Side-chain changes in a nanobody designed against ribosomal protein L14e

A loop lysine, gripped through both its backbone and its charged tip, distinguished the modelled site on the target, 50S ribosomal protein L14e. The site also included the preceding strand and a helix bearing acidic and small residues. Every structure and binding effect described here was predicted by computation rather than measured.

Target sequence: MMDVGRVCTKIAGRDAGKKCVITEIIDDKYVMVDGECRARRVNINHLEPLDLVLKVNKSMSKEDIISAMKEAGLKLKERKRNQKELKQNKK

Starting nanobody sequence: QVQLVETGGGLVQPGGSLKLSCAASGSAVSSYVTGWYRQAPGKQRELVATMFRSGNTYSEDSVKGRFTISRDNAKNTVYLQMNSLKPEDTAVYYCNAGPITRYSPDYWGQGTQVTVSS

This is the structural model for those sequences.
């Protein structure tokens, strides 16, 4: 069953093998995910659910979702920030 | 096992402030993901804020900028500083501790009433 907080492995596309978390149920076929992948709508047939459900919701940012995944013990690669964004955020 | 006791609730006018405390005993509070939830009459309990073991925090959009979760490991206590209170913040506030996952039961306090009324 696909439910909010479910950790999944993407099984198709360029993100195949990456871990993500369901943040919102859209309908019978589509969910919103975030995590190692970009936040996006995904067909449930492209996800393999794991036996791991996290305390997350749709209001959480990618940073919040990654924090929850790391807290659960998942080993993730952090996405490097754009150098331009880093310079703008230095103050 | 950890026991949690909330204090600091009360009656306050709109725009006012309260600071809730969650005193933990039995185990170090820093060993848990901790948080605050609230439940208004007739509504489901909802997450307010989370303190990860690392010290990173998360707050729901409805309270972001107004509520701040914090932790004092020496006092084994988690806090919720509540500013700019609104009538819709009226609820019983619960402290929670446990893993970030849902496969184990969490520990809960008994709750403290917060009422925001003119």
């Amino acid at each position: 069953m696909m439910d909010v907080g479910r950790v999944c492995t993407k099984i198709a596309g360029r993100d195949a093998g990456k871990k993500c978390v369901i943040t919102e149920i859209i309908d019978d076929k589509y969910v919103m995910v975030d995590g190692e992948c970009r936040a996006r709508r995904v067909n449930i047939n492209h996800l393999e659910p794991l036996d791991l459900v996290l305390k997350v919701n749709k209001s959480m940012s990618k940073e919040d979702i990654i924090s929850a995944m790391k807290e659960a013990g998942l080993k993730l690669k952090e996405r490097k920030r754009n150098q331009k964004e880093l310079k703008q955020n230095k103050k | 096992q950890v026991q949690l006791v909330e204090t600091g609730g009360g009656l306050v006018q709109p725009g006012g402030s309260l600071k809730l405390s969650c005193a933990a005993s039995g185990s170090a509070v820093s060993s848990y993901v901790t948080g605050w939830y609230r439940q208004a009459p007739g509504k489901q309990r909802e997450l307010v804020a989370t303190m990860f073991r690392s010290g990173n925090t998360y707050s729901e959009d409805s309270v972001k900028g107004r509520f701040t979760i914090s932790r004092d490991n020496a006092k084994n206590t988690v806090y919720l500083q509540m500013n700019s209170l609104k009538p819709e913040d009226t609820a019983v506030y619960y402290c929670n501790a446990g893993p970030i996952t849902r496969y184990s039961p969490d520990y809960w306090g008994q709750g403290t009433q917060v009422t925001v009324s003119s």

Numbering ran sequentially along each chain, without an antibody scheme. Initially, the binder's CDR3 loop lay along target residues L52 to K55, while CDR2 faced the helix from D64 to E71. Each step modified the best design so far, called the reference. Changed residues always belonged to the binder, and their contact partners to the target.

Step 1. R53L and Y103W were made together. R53 in CDR2 had formed a salt bridge and hydrogen bonds with target E71, and Y103 in CDR3 had rested against L52. The predicted effect was negative. No reliable pose emerged; leucine's inability to pair with E71 was a plausible cause, although the larger tryptophan may have contributed.

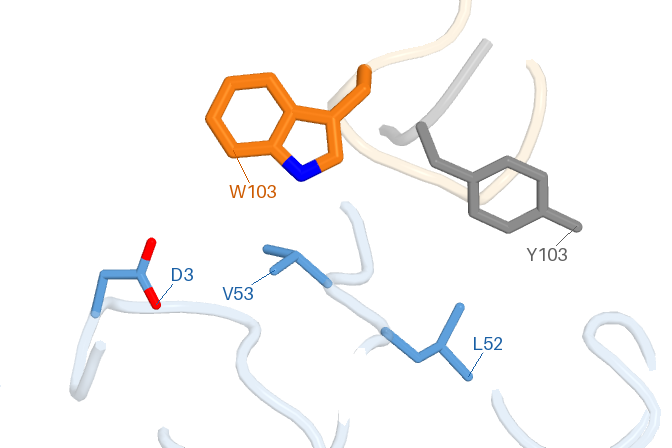
Y103W near target D3, L52 and V53, with the old side chain gray, the new one orange and target residues blue. Each close-up shows one of several predicted models, with close polar atoms joined by dashes; some don't hold up in repeat predictions, and the text doesn't count them.

Step 2. N56E in CDR2 accompanied I100M in CDR3. N56 had grazed target S67, whereas I100 had packed against A68, E71 and A72 and bonded backbone to backbone with K55. The pair had a strongly negative predicted effect. The binder could not be placed confidently, perhaps because the acidic helix repelled glutamate or methionine fitted poorly.

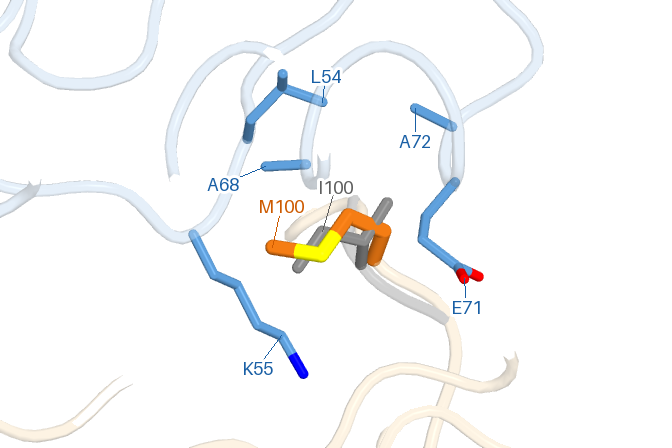
I100M beside target K55, A68, E71 and A72.

Step 3. P105E and D106E put two glutamates in CDR3. P105 had lacked a steady partner, and D106 had formed a salt bridge with target K55. The predicted effect was positive, and the variant became the reference. E106 kept the bridge, E105 made no steady contact, and binder Y103 exchanged its packing against L52 for contacts with D3 and V53. A longer reach to the lysine or a backbone freed of proline could have helped.

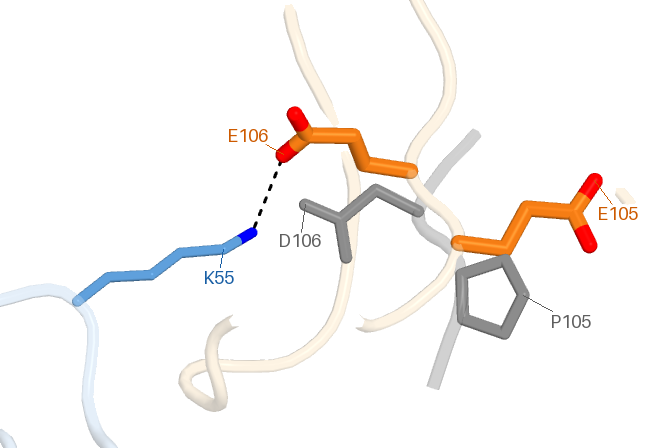
D106E and P105E with target K55.

Step 4. Y103S was paired with E106R. Y103 had hydrogen-bonded to target D3 and lain against V53, while E106 had paired with K55. The predicted effect proved strongly negative. No dependable pose remained. Arginine presumably set like charges together, and serine was probably too short to replace tyrosine.

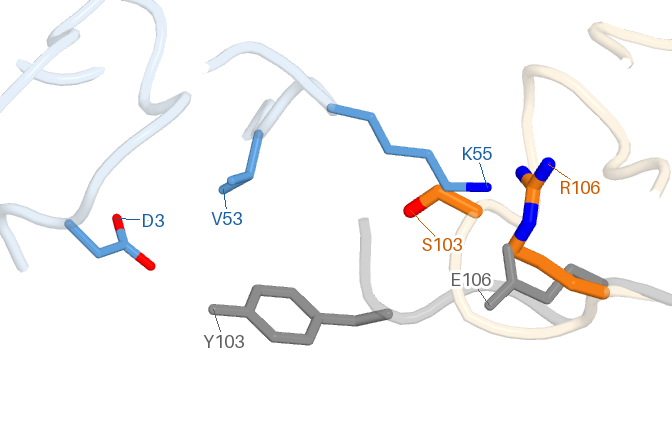
Y103S and E106R laid onto the reference pose, with target D3, V53 and K55.

Step 5. T101K and R102E altered the middle of CDR3. T101 had only brushed target residues L52 to K55; R102 had lain along V53 to K55 and hydrogen-bonded to the backbone of V4, V53, L54 and V56. Together they had a negative predicted effect. K101 reached L52 and A72, and E102 kept the packing but only the main-chain bond to V53. Glutamate's inability to donate hydrogen bonds to carbonyls was a likely reason.

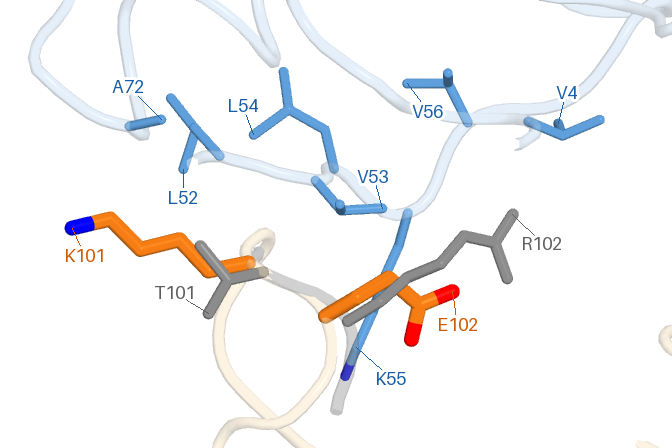
R102E and T101K with target V4, L52 to V56 and A72.

Step 6. V33I enlarged a CDR1 residue that had leaned on target E71. The predicted effect was strongly negative. The complex became uncertain, suggesting little room for even one more carbon there.

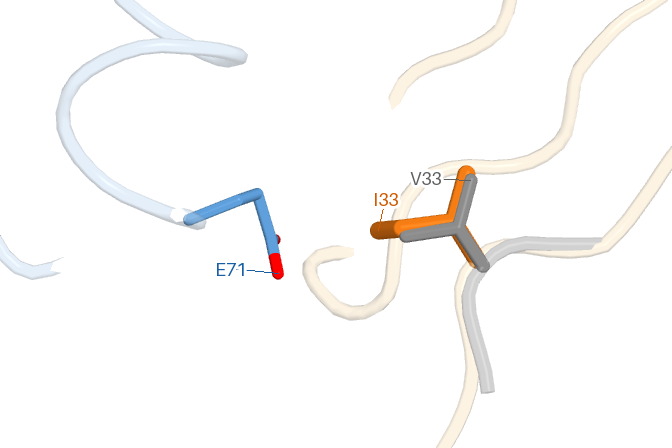
V33I next to target E71.

Step 7. E106W replaced the salt-bridge partner of target K55. This change carried a large negative predicted effect. No trustworthy pose was found, probably because a bulky, neutral ring could not stand in for the charge pair.

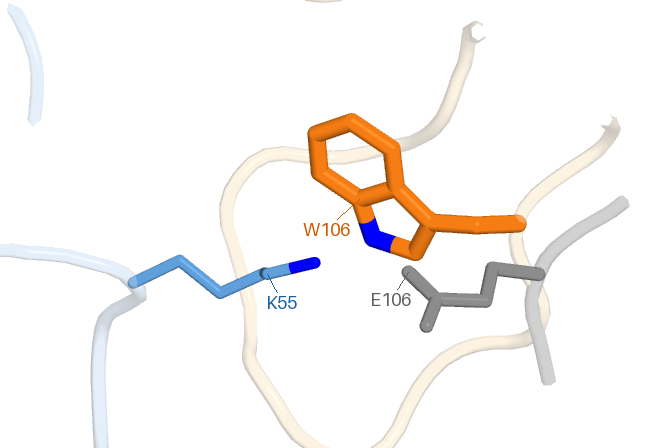
E106W next to target K55.

Step 8. V33I was combined with Y103R. V33 had contacted target E71, and Y103 had engaged D3 and V53. The predicted effect was markedly negative. The binder's placement was unresolved, and since V33I alone had done similar harm, little could be learned about the arginine.

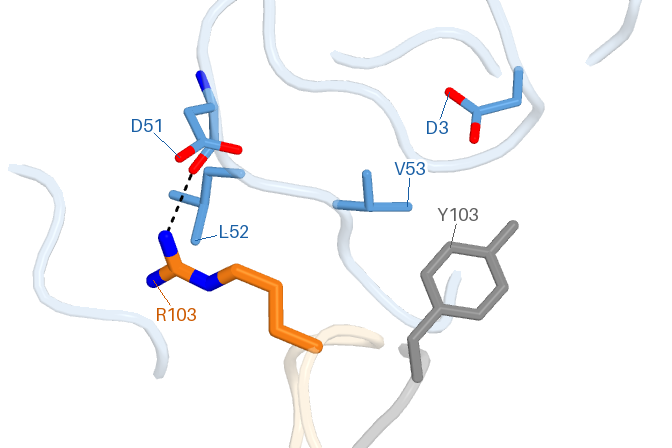
Y103R near target D3, D51, L52 and V53.

Step 9. R102Y and Y103R swapped two neighbors. R102 had bonded to the target backbone at V4 and along the strand, and Y103 had met D3 and V53. A strongly negative predicted effect followed. No convincing pose was obtained despite the unchanged composition, implying that the exact position of these side chains mattered.

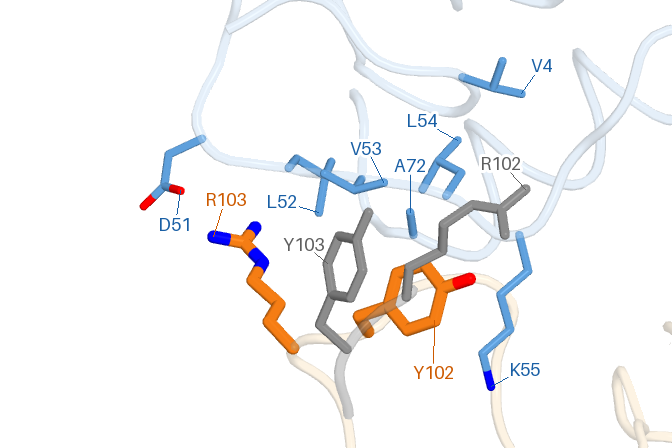
R102Y and Y103R with target V4, D51 to K55 and A72.

Step 10. I100V and Y103F each trimmed a side chain. I100 had sat against target A68, E71 and A72, and Y103 had bonded to D3 while touching V53. The predicted effect was negative. V100 retained the same partners, and F103 kept V53 but lost the D3 bond. The missing hydroxyl, looser helix packing or both may have been responsible.

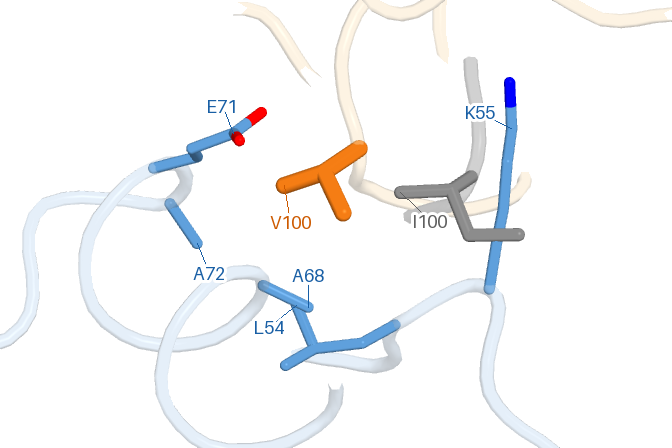
I100V beside target K55, A68, E71 and A72.

Step 11. Y58H changed a CDR2 ring that had rested on target M60 and D64. Its predicted effect was positive, and it was carried forward. H58 kept both contacts, touched S59 and hydrogen-bonded to D64, while binder framework residue E60 gained a bond to target S59. The smaller polar ring apparently suited the junction of loop and acidic helix.

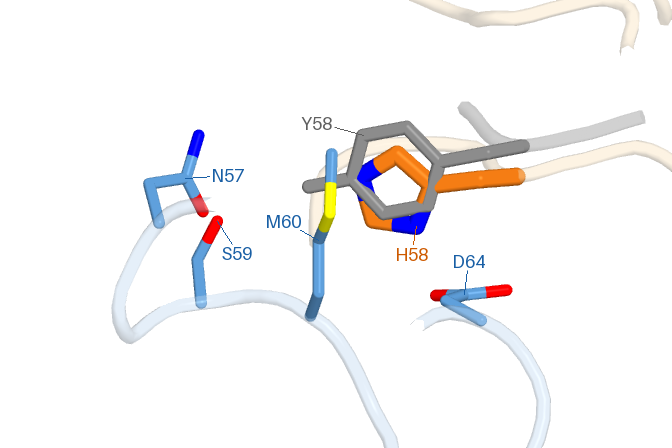
Y58H among target N57, S59, M60 and D64.

Step 12. G98L and R102K were introduced in CDR3. G98 had skimmed target K55, and R102 had bonded to the backbone of V4, V53, L54 and V56. The predicted effect was sharply negative. The pose could not be assigned reliably. Lysine kept the charge but lacked arginine's spread of hydrogen-bond donors; alternatively, leucine may have distorted the loop.

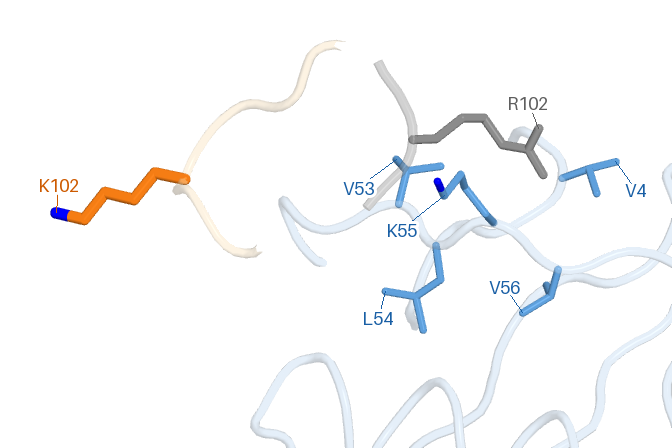
R102K laid onto the reference pose, with target V4 and V53 to V56.

Step 13. I100Y placed a ring where isoleucine had met target A68, E71 and A72. The result was a large negative predicted effect. No credible pose remained, most likely because tyrosine was too large for the space against the helix.

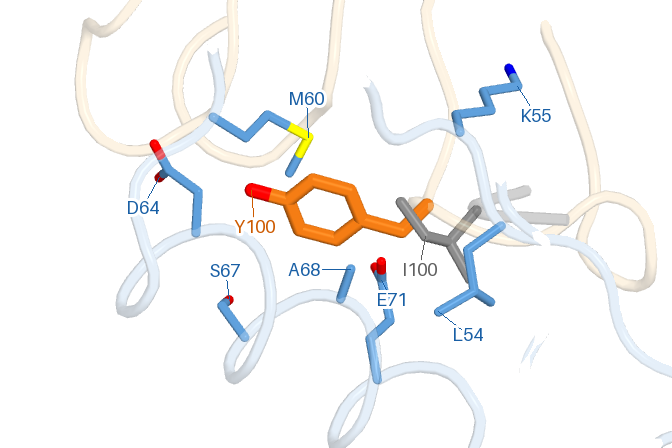
I100Y with target L54, K55, M60, A68 and E71.

Step 14. A28S in CDR1 came with N56Y. A28 had made no lasting contact, and N56 had by then formed a hydrogen bond to target S67. The predicted effect was positive, so both changes entered the reference. Y56 spread across E63, D64 and S67 and bonded to the side chain and backbone of D64. This broader coverage was the likelier cause, as S28 found no steady partner, but neither change was tested alone.

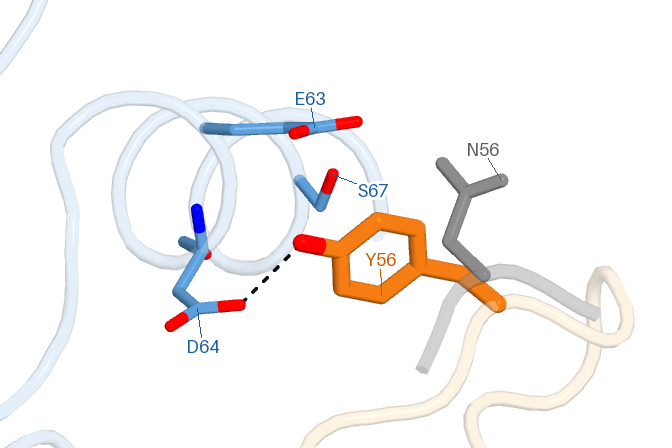
N56Y against target E63, D64 and S67.

Step 15. Y56N and H58Y restored two starting residues. Y56 had covered target E63, D64 and S67, H58 had touched M60, and each had bonded to D64. Their joint predicted effect was strongly negative. N56 bonded to S67, Y58 met N57 and M60, and binder R102 lost its bond to V4. Giving up both hydrogen-bond partners of D64 probably explained much of the decline.

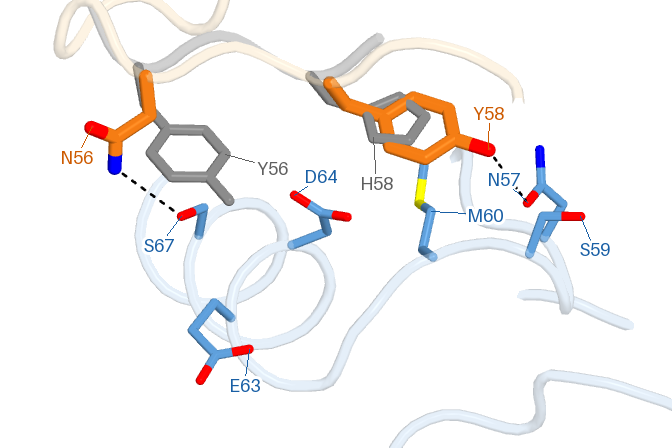
H58Y and Y56N with target N57, M60, E63, D64 and S67.

Step 16. Y56N was next combined with E106D. Y56 had lain over target E63, D64 and S67, and E106 had paired with K55. The predicted effect came out negative. D106 preserved the salt bridge, but N56 held only S67, and target E71 lost its packing with binder V33 and one bond from R53. Reduced helix contact seemed the likely cause, though the shorter acid could not be excluded.

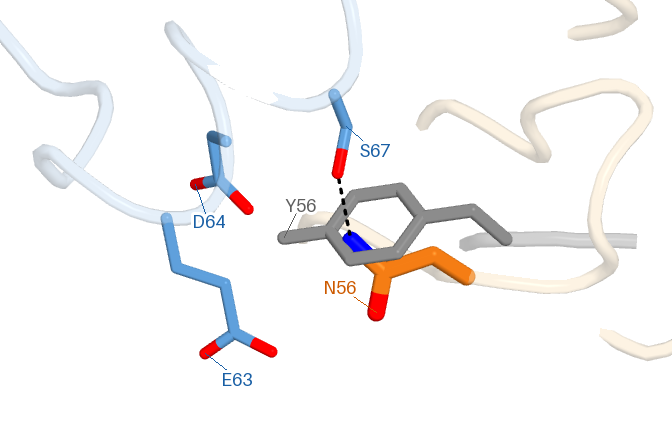
Y56N against target E63, D64 and S67.

Step 17. F52V shrank a CDR2 residue that had covered target S67, A68 and E71. The predicted effect was roughly neutral, and the reference kept F52. V52 touched only E71, so the ring's other contacts appeared dispensable.

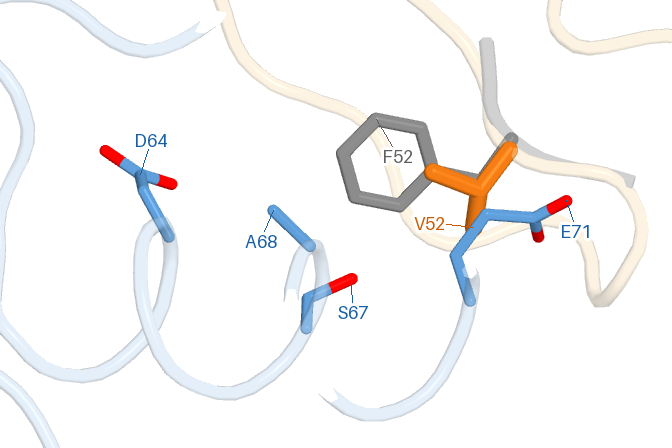
F52V facing target D64, S67, A68 and E71.

Step 18. I100L moved the branch point of a side chain that had contacted target A68, E71 and A72. The predicted effect was strongly negative. L100 kept the backbone bond to K55 but no longer reached A72, and binder R102 lost its bond to V4. The altered shape may have shifted the adjoining loop.

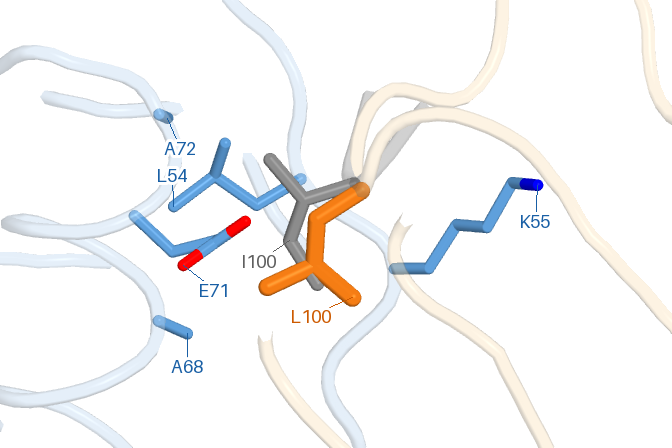
I100L beside target K55, A68, E71 and A72.

Step 19. F52I and S54N were made in CDR2. F52 had lain on target S67, A68 and E71, and S54 had lightly touched E71. The combination had a negative predicted effect. I52 lost A68, N54 had no steady partner, and binder R53 lost its bond to the E71 backbone. Because valine had been tolerated at position 52, disturbance of R53 by its new neighbor was plausible but unproven.

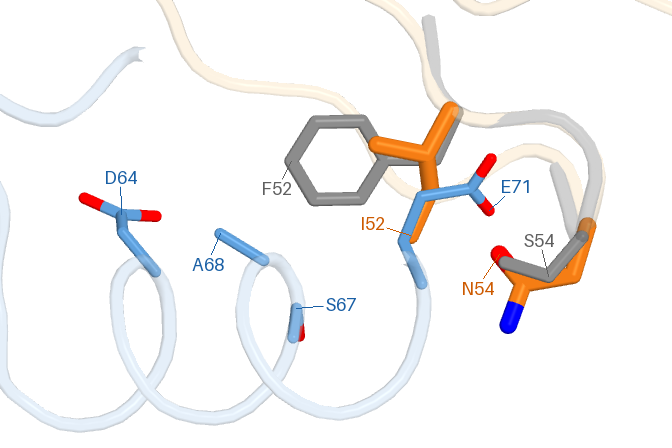
F52I and S54N facing target D64, S67, A68 and E71.

The best design was the reference from step 14, carrying A28S, N56Y, Y58H, P105E and D106E. Their combined predicted effect relative to the start was strongly positive, and the interface was modelled with confidence.

Final sequence: QVQLVETGGGLVQPGGSLKLSCAASGSSVSSYVTGWYRQAPGKQRELVATMFRSGYTHSEDSVKGRFTISRDNAKNTVYLQMNSLKPEDTAVYYCNAGPITRYSEEYWGQGTQVTVSS

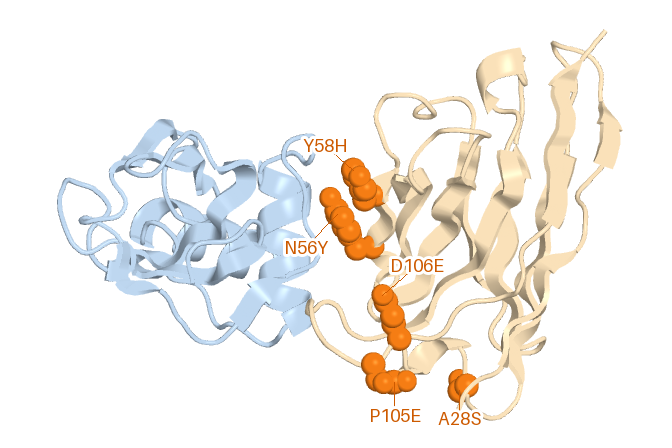
The final complex, with the target pale blue, the binder pale orange and side chains that differ from the start as orange spheres.

Along the target's strand and loop, the predictions favored a binder with arginine at 102 to bond to the backbone, tyrosine at 103 to reach D3, and an acid at 106, glutamate in the best design, to pair with K55. Position 100 linked K55 to the helix and did best as isoleucine. Against the helix, they favored valine at 33 and arginine at 53 for target E71, and polar rings, Y56 and H58, that both packed against and hydrogen-bonded to D64. Position 52 tolerated valine.

The predictions disfavored isoleucine at 33, leucine or tyrosine at 100, and loss of the acid at 106. Every variant replacing binder R53, R102 or Y103 also fared worse, although each carried a second change.